# Mutating a minibinder against Pathogenesis-related protein 1

The target is Pathogenesis-related protein 1: MDSARMRGCYGAIIVSLLLISTTQAANYLSLINQFLAPQNAARVAIRMRPLVWDSRLARYAQWYANQRRKDCALRHSNGPYGENIFWGSGNGWTPSQAAVAWVAERKWYNYWSNSCAGGEECGHYTQVVWGRTRRVGCARVVCDGGRGVFMTCNYDPPGNYIGERPY

The starting minibinder is: MKRKYRRYSEEELAMLELIERMLEYYREEARRNGDPLAEAYVYEFEEMKRRIEEEGLKFRASSSRR

Folding the sequences together gives this model.
């Protein structure tokens, strides 16, 4: 077996697949899947039912994100849903990266005491894994004037009731 | 090229650790099933890892409470 020739063929195939995968990733990775995959991975990791995308929540999220386009302010909508928001500089932040940033707080969350390590934030993670939350809808906008990217996810039923455990 | 020499903050380390766990999961899914979606996620998380390693965290987030 010619190992060097096999490696050369695999190398060209891998490079072609990476290029095709990058292009098809934009086509296959809808914004829906990009928002959901890290969040549902976090829920599955604790044996919790995945969130289901809800178009009504997504329309609410899109409406609110559009309002933030002019200032890109990290400000909550104060609506009837749970809400995680994200701002990032530049125009390259993706929904999956925002979701990973939210879920990463799990490292600091102490399940037994239902508390967050001192000085840290855990509320994005706890909303993502809130047991009674069933539906989610999200949106992303690139803000005016190079102010960054704003993203929001809305959750129903809402979570993060003070004093309650997410699970 | 020189991504591995920068010191990382605790937030960066937490993010990188989570990304590695996500990569382990999706790499296995891609290998097991040949799923193009899993391969795309591997690419996205590798790019996010690279961005954090080279540029740090340039984002903010907030979550509502009730």

All structures and binding effects here are inferred by computation rather than measured.

## Helix 2 and the strand

The first step is M48R in binder helix 2, and the variant is predicted to bind more weakly than the reference (the best design so far, here the starting one). Met48 rests against the target's Gln97 and Val100. Arg48 cannot be placed reliably, but a long, charged side chain may fit poorly beside that valine.

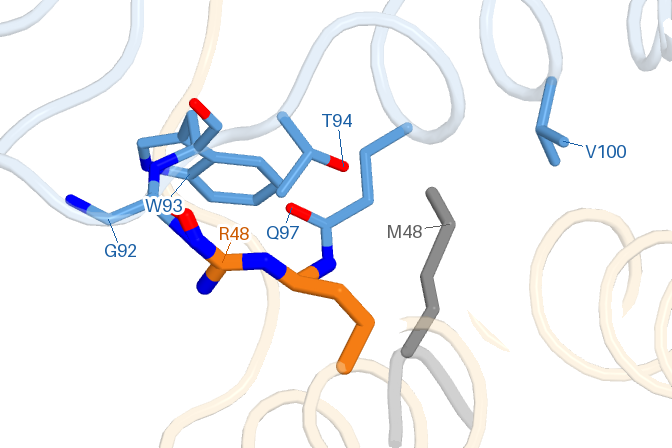
M48R, with the old side chain in gray, the new one in orange, and target residues including Trp93, Gln97 and Val100 in blue. Here and below, any dashes link polar atoms that lie close in one sampled model; the text follows the consensus of the predictions, so the two can differ.

S62N, in the binder's strand, underperforms the reference in the prediction. Ser62 nestles among the target's Leu74, His76 and Ile85 and hydrogen-bonds to His76. The variant's geometry is uncertain, though asparagine is plausibly too large for the spot.

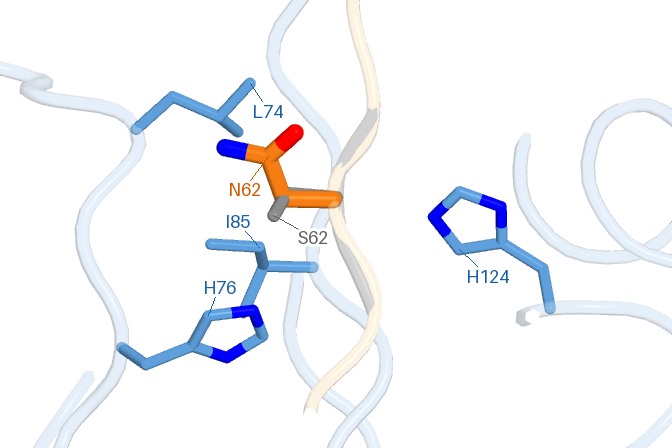
S62N among target Leu74, His76, Ile85 and His124.

R60N, also in the strand, is expected to leave affinity about the same, so the reference stays. Arg60 lies against target Trp87 and pairs with it backbone to backbone. There is no dependable model of Asn60, but it could keep that pairing, which may explain the tolerance.

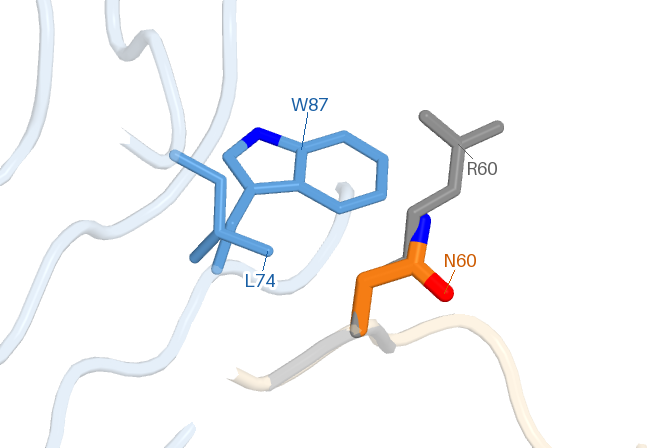
R60N beside target Leu74 and Trp87.

The L37E variant, altered in helix 2, seems by computation to bind about as strongly as the reference and is not kept. Leu37 only grazes target Asn33, so there is probably little to lose. Where the glutamate sits is unresolved.

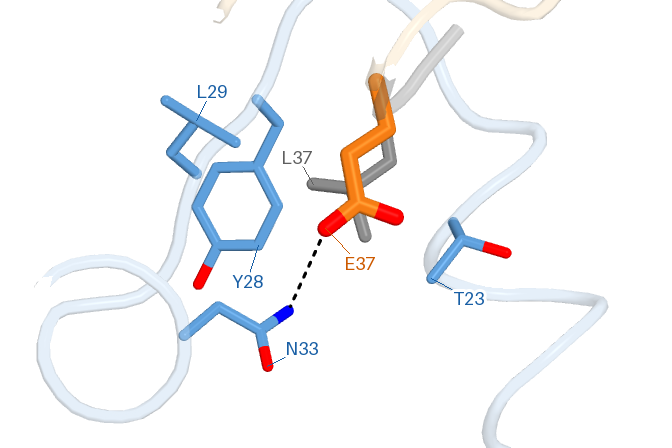
L37E near target Thr23, Tyr28, Leu29 and Asn33.

With F59P in the strand, the binder is predicted to hold the target less firmly. Phe59 contacts the target's Phe86, Trp93 and Ala101. The variant has no trustworthy structure, but proline removes the aromatic ring and generally suits strands poorly, and either could hurt.

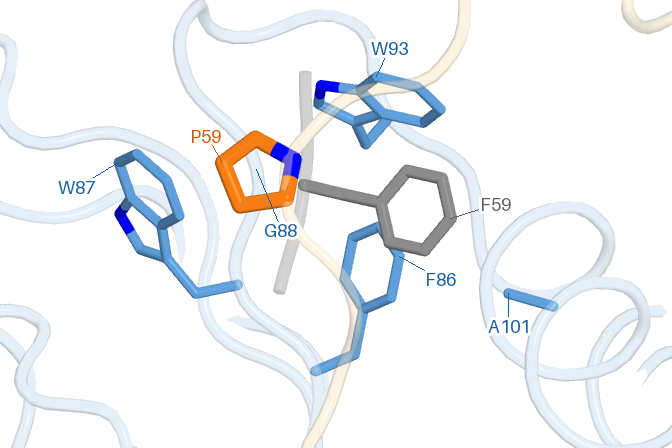
F59P with target Phe86, Trp93 and Ala101.

Back in helix 2, the F45E variant is modelled as a weaker binder than the reference. Phe45 covers the target's Pro38 and Val100. Glu45 cannot be located with confidence, but a carboxylate is presumably a poor partner for that nonpolar surface.

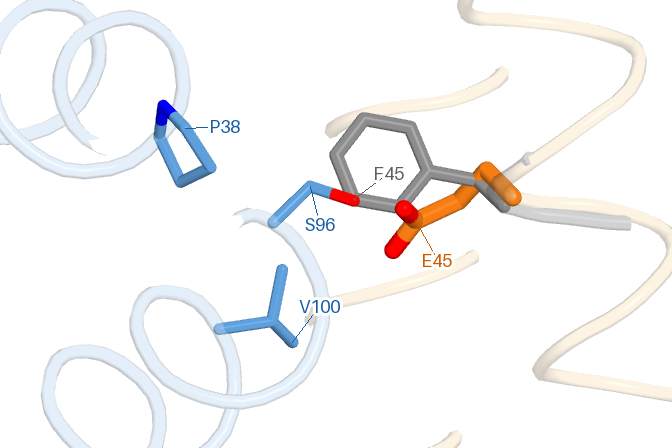
F45E laid onto the earlier design's pose, near target Pro38, Ser96 and Val100.

M48S outperforms the reference by a large predicted margin and is carried forward. Where methionine touches the target's Gln97 and Val100, Ser48 gives up the valine, stays against Gln97 and hydrogen-bonds to it.

The surroundings shift too. Binder Glu44 gains contact with target Thr94, binder Phe45 trades target Val100 for Ser96, and binder Arg21 is no longer close to the like-charged target Arg106. Taken with M48R, this suggests that a small polar residue lets helix 2 settle in a way that long side chains do not.

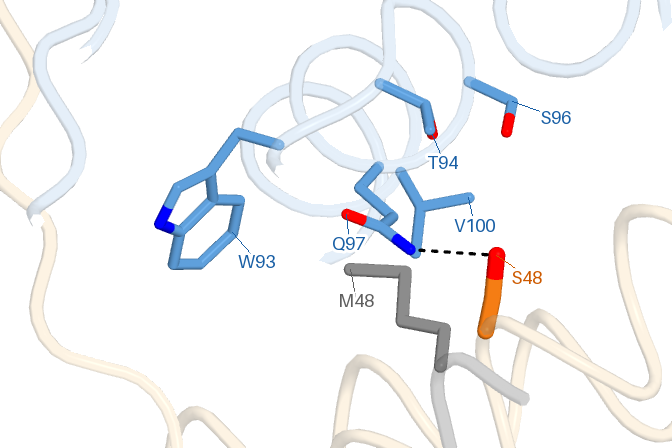
M48S with target Thr94, Ser96, Gln97 and Val100.

E44I, one helical turn away, is expected to lower affinity sharply. Glu44 lies against the target's Thr94 and Ser96 and hydrogen-bonds to both, whereas Ile44 touches target Gln34 instead. An isoleucine side chain cannot accept hydrogen bonds, and its new contact apparently does not make up for them.

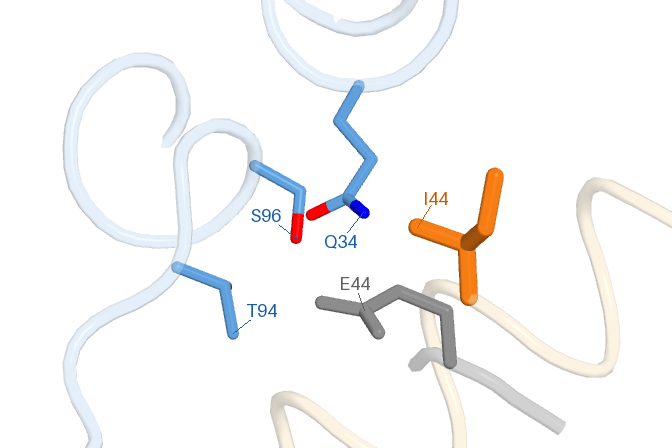
E44I near target Gln34, Thr94 and Ser96.

## The loop, the strand and helix 1

The next step is L57V, in the loop leading into the binder's strand, and the variant is computed to bind less strongly than the reference. Leu57 leans on target Trp93, which the shorter valine hardly reaches. Binder Arg51 picks up contact with that tryptophan, seemingly without compensating.

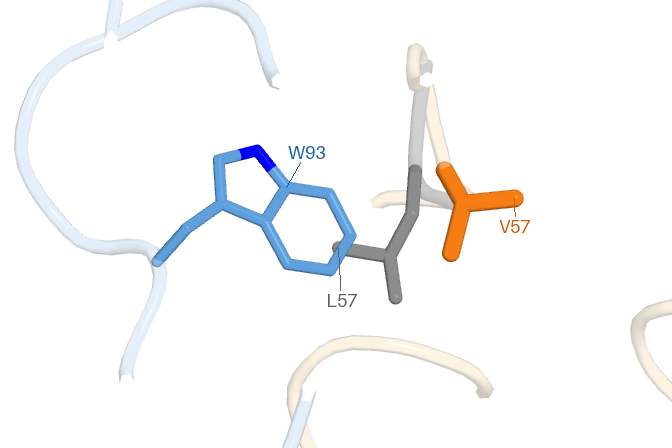
L57V beside target Trp93.

With S62Q, the modelled binder holds the target far less firmly. Gln62 still contacts the target's Leu74, His76 and Ile85 and keeps its backbone hydrogen bonds, but the side-chain bond to His76 is gone. The drop comes despite a new salt bridge from binder Glu10 to target Lys107, and new bonds from the backbone of binder Ser63 and Ser64 to His76. Since both amides fare worse than serine, the site probably prefers a compact hydroxyl.

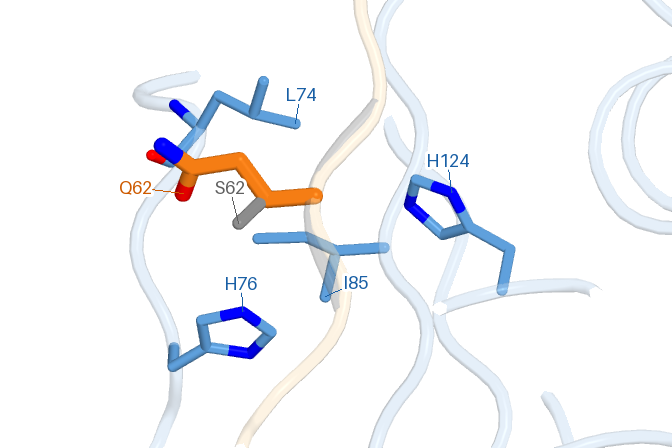
S62Q among target Leu74, His76, Ile85 and His124.

In helix 1, the M15F variant is predicted to be a much weaker binder than the reference. Met15 lies across the target's Val100 and Ala101. No reliable placement emerges for Phe15, so it is only a guess that a rigid ring crowds a surface to which flexible methionine can adapt.

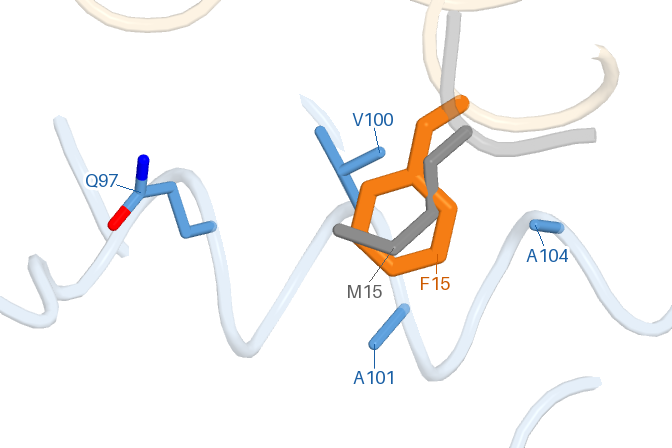
M15F facing target Gln97, Val100, Ala101 and Ala104.

K58E, in the loop, outperforms the reference in predicted binding and joins M48S in the new reference. Lysine and glutamate both rest on target Trp87 and make the same backbone-mediated hydrogen bonds to target Ser89, so the contacts do not explain the gain. The charge reversal might act at longer range.

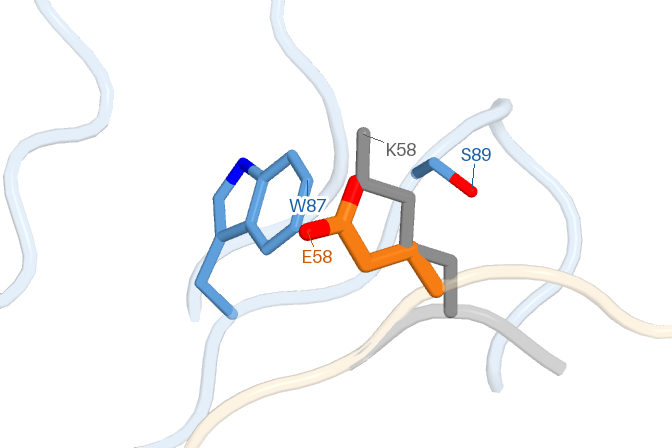
K58E beside target Trp87 and Ser89.

L57V, repeated on this new reference, is expected to lower affinity greatly. This time valine keeps the contact with target Trp93, but binder Arg51 loses its hydrogen bond to target Gln97. That does not clearly account for so large a drop, though leucine is favored in both backgrounds.

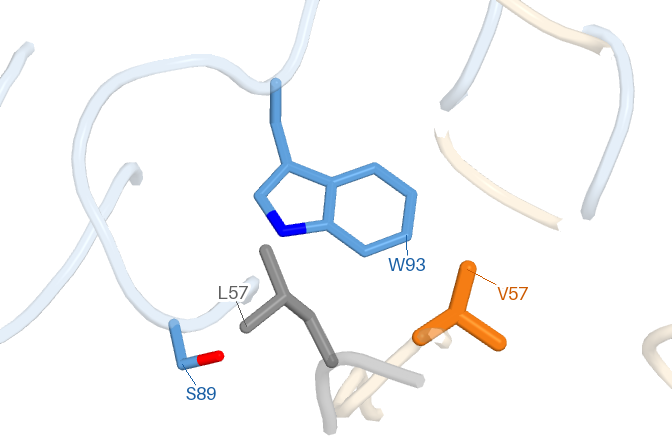
L57V with target Ser89 and Trp93.

The I19V variant, altered in helix 1, appears in the prediction to bind about as strongly as the reference, and Ile19 stays. Either side chain reaches target Val100, so isoleucine's extra carbon looks dispensable.

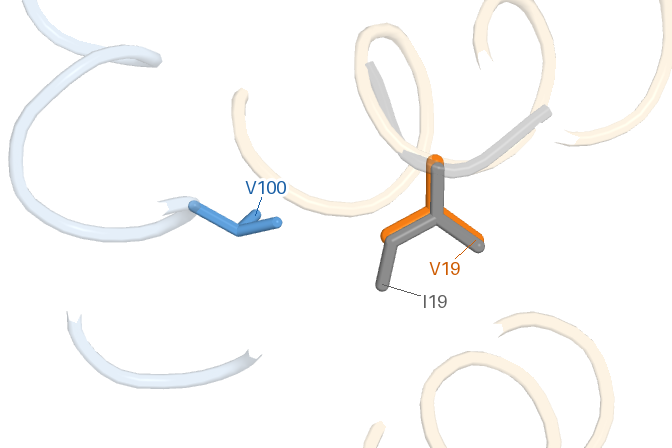
I19V next to target Val100.

With A14T in the same helix, the binder is predicted to grip the target much less firmly. Ala14 tucks against the target's Ala104, Lys107 and Trp108. The threonine's position is uncertain, but its branched side chain may not fit where a methyl does, and it also favors helices less.

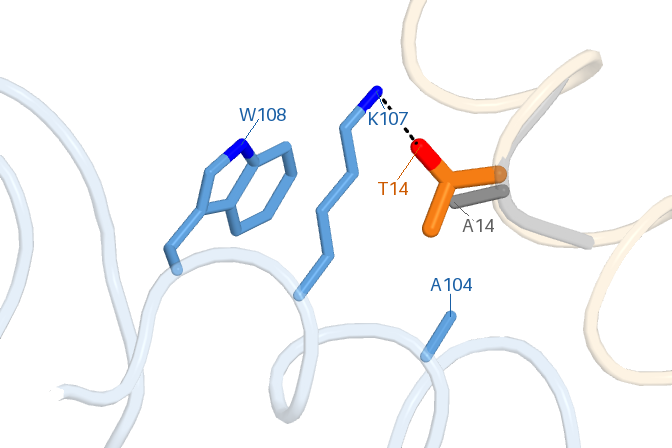
A14T facing target Ala104, Lys107 and Trp108.

A turn further along, the L18T variant is essentially no different from the reference in computed binding and is not adopted. Leu18 spans the target's Val100, Val103 and Ala104, while Thr18 reaches only Val100. The wider coverage apparently adds little.

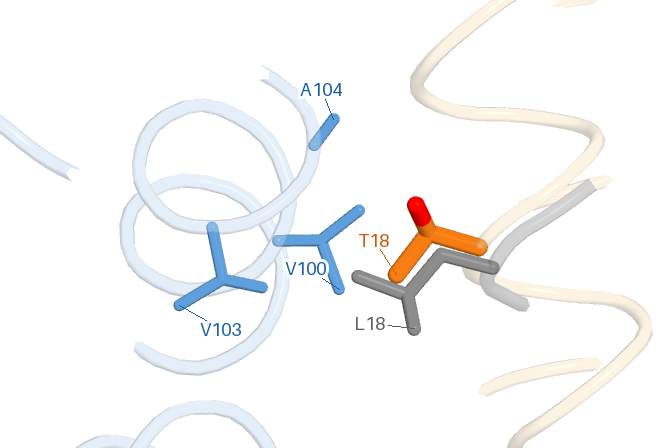
L18T facing target Val100, Val103 and Ala104.

## The binder's C-terminus and the surface around target Trp93

R66V, at the binder's C-terminus, is predicted to perform like the reference, which keeps its arginine. Val66 loses Arg66's hydrogen bonds to the backbone of target Gly79, Pro80 and Tyr81, along with its contact with target Pro158. It still touches target Tyr161 and pairs with the backbone of target Asn160 and Ile162. Those retained interactions may be enough, perhaps because water competes for the lost hydrogen bonds.

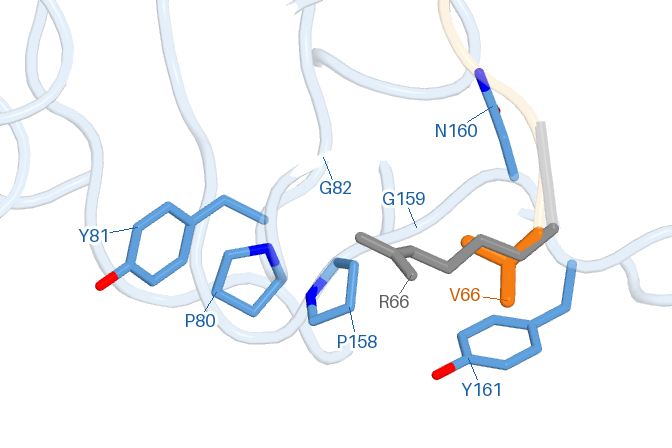
R66V near target Pro80, Tyr81, Pro158, Asn160 and Tyr161.

F59I in the strand is expected to lower affinity substantially. Ile59 still meets the target's Phe86 and Trp93 and adds Gly88. Among other shifts, binder Arg21 again approaches target Arg106, binder Arg51 loses its hydrogen bond to target Gln97, and the backbone of binder Glu58 loses one to target Ser89. With proline also unfavorable, the likely reading is that a flat aromatic ring suits these aromatic neighbors best.

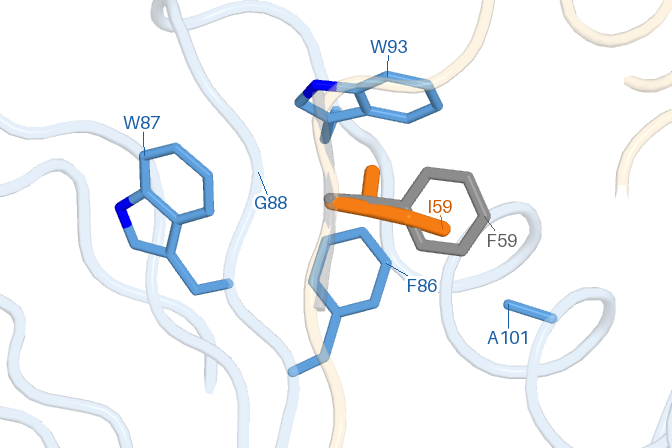
F59I with target Phe86, Gly88 and Trp93.

The R51M variant, altered in helix 2, is computed to bind more strongly than the reference and replaces it. Arg51 touches target Gly92 and hydrogen-bonds to its backbone and to target Gln97. Met51 instead lies against the target's Trp93 and Gln97. Covering the indole with an uncharged, flexible side chain may be worth more than those polar bonds.

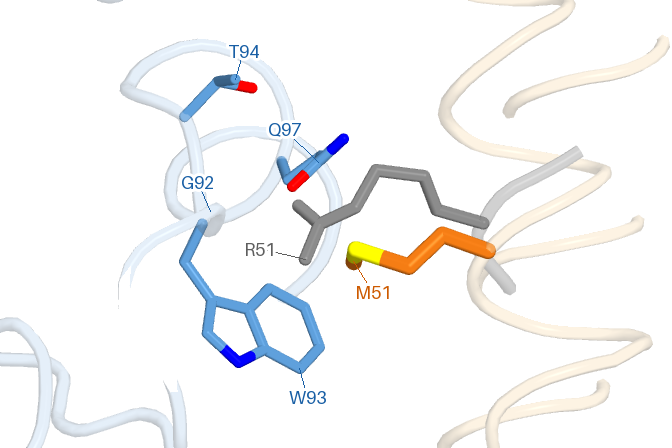
R51M near target Gly92, Trp93 and Gln97.

## The whole interface

The best design carries M48S, R51M and K58E, and is predicted to bind far better than the starting one, with a confidently modelled interface.

Its sequence is: MKRKYRRYSEEELAMLELIERMLEYYREEARRNGDPLAEAYVYEFEESKRMIEEEGLEFRASSSRR

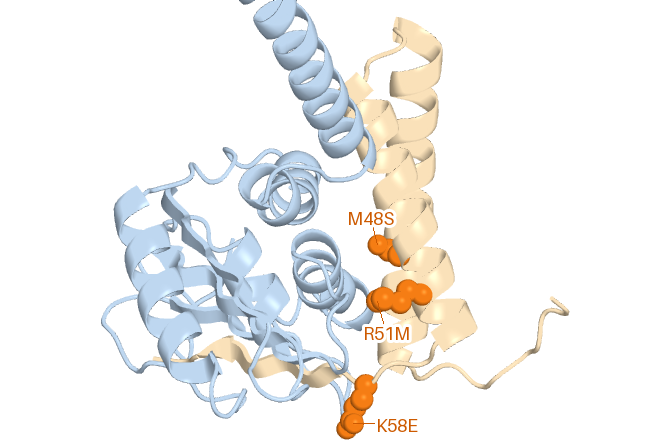
The final complex, with the target in pale blue, the binder in pale orange and the side chains changed by M48S, R51M and K58E as orange spheres.

The predictions favor a binder whose loop and strand, from residue 58 to 64, pair with the target's backbone at Glu83, Ile85, Trp87 and Ser89. Along that stretch they favor aromatic Phe59 against target Phe86 and Trp93, and small Ser62 bonding to target His76. Binder Leu57 and Met51 add nonpolar cover for Trp93, and glutamate beats lysine at binder position 58 for reasons that remain unclear.

In helix 2, the preferred partners for the target's Thr94, Ser96 and Gln97 are the hydrogen-bonding Glu44 and Ser48, with Phe45 retained alongside. In helix 1, small Ala14 and flexible Met15 are favored against the target helix running through Val100 to Trp108. Binder positions 18, 19, 37, 60 and 66 each tolerate the one mutation tried.

The binder changes that the predictions advise against are extra bulk at 14, 15 or 62, isoleucine at 44, glutamate at 45, a long side chain at 48, valine at 57 and loss of the aromatic ring at 59.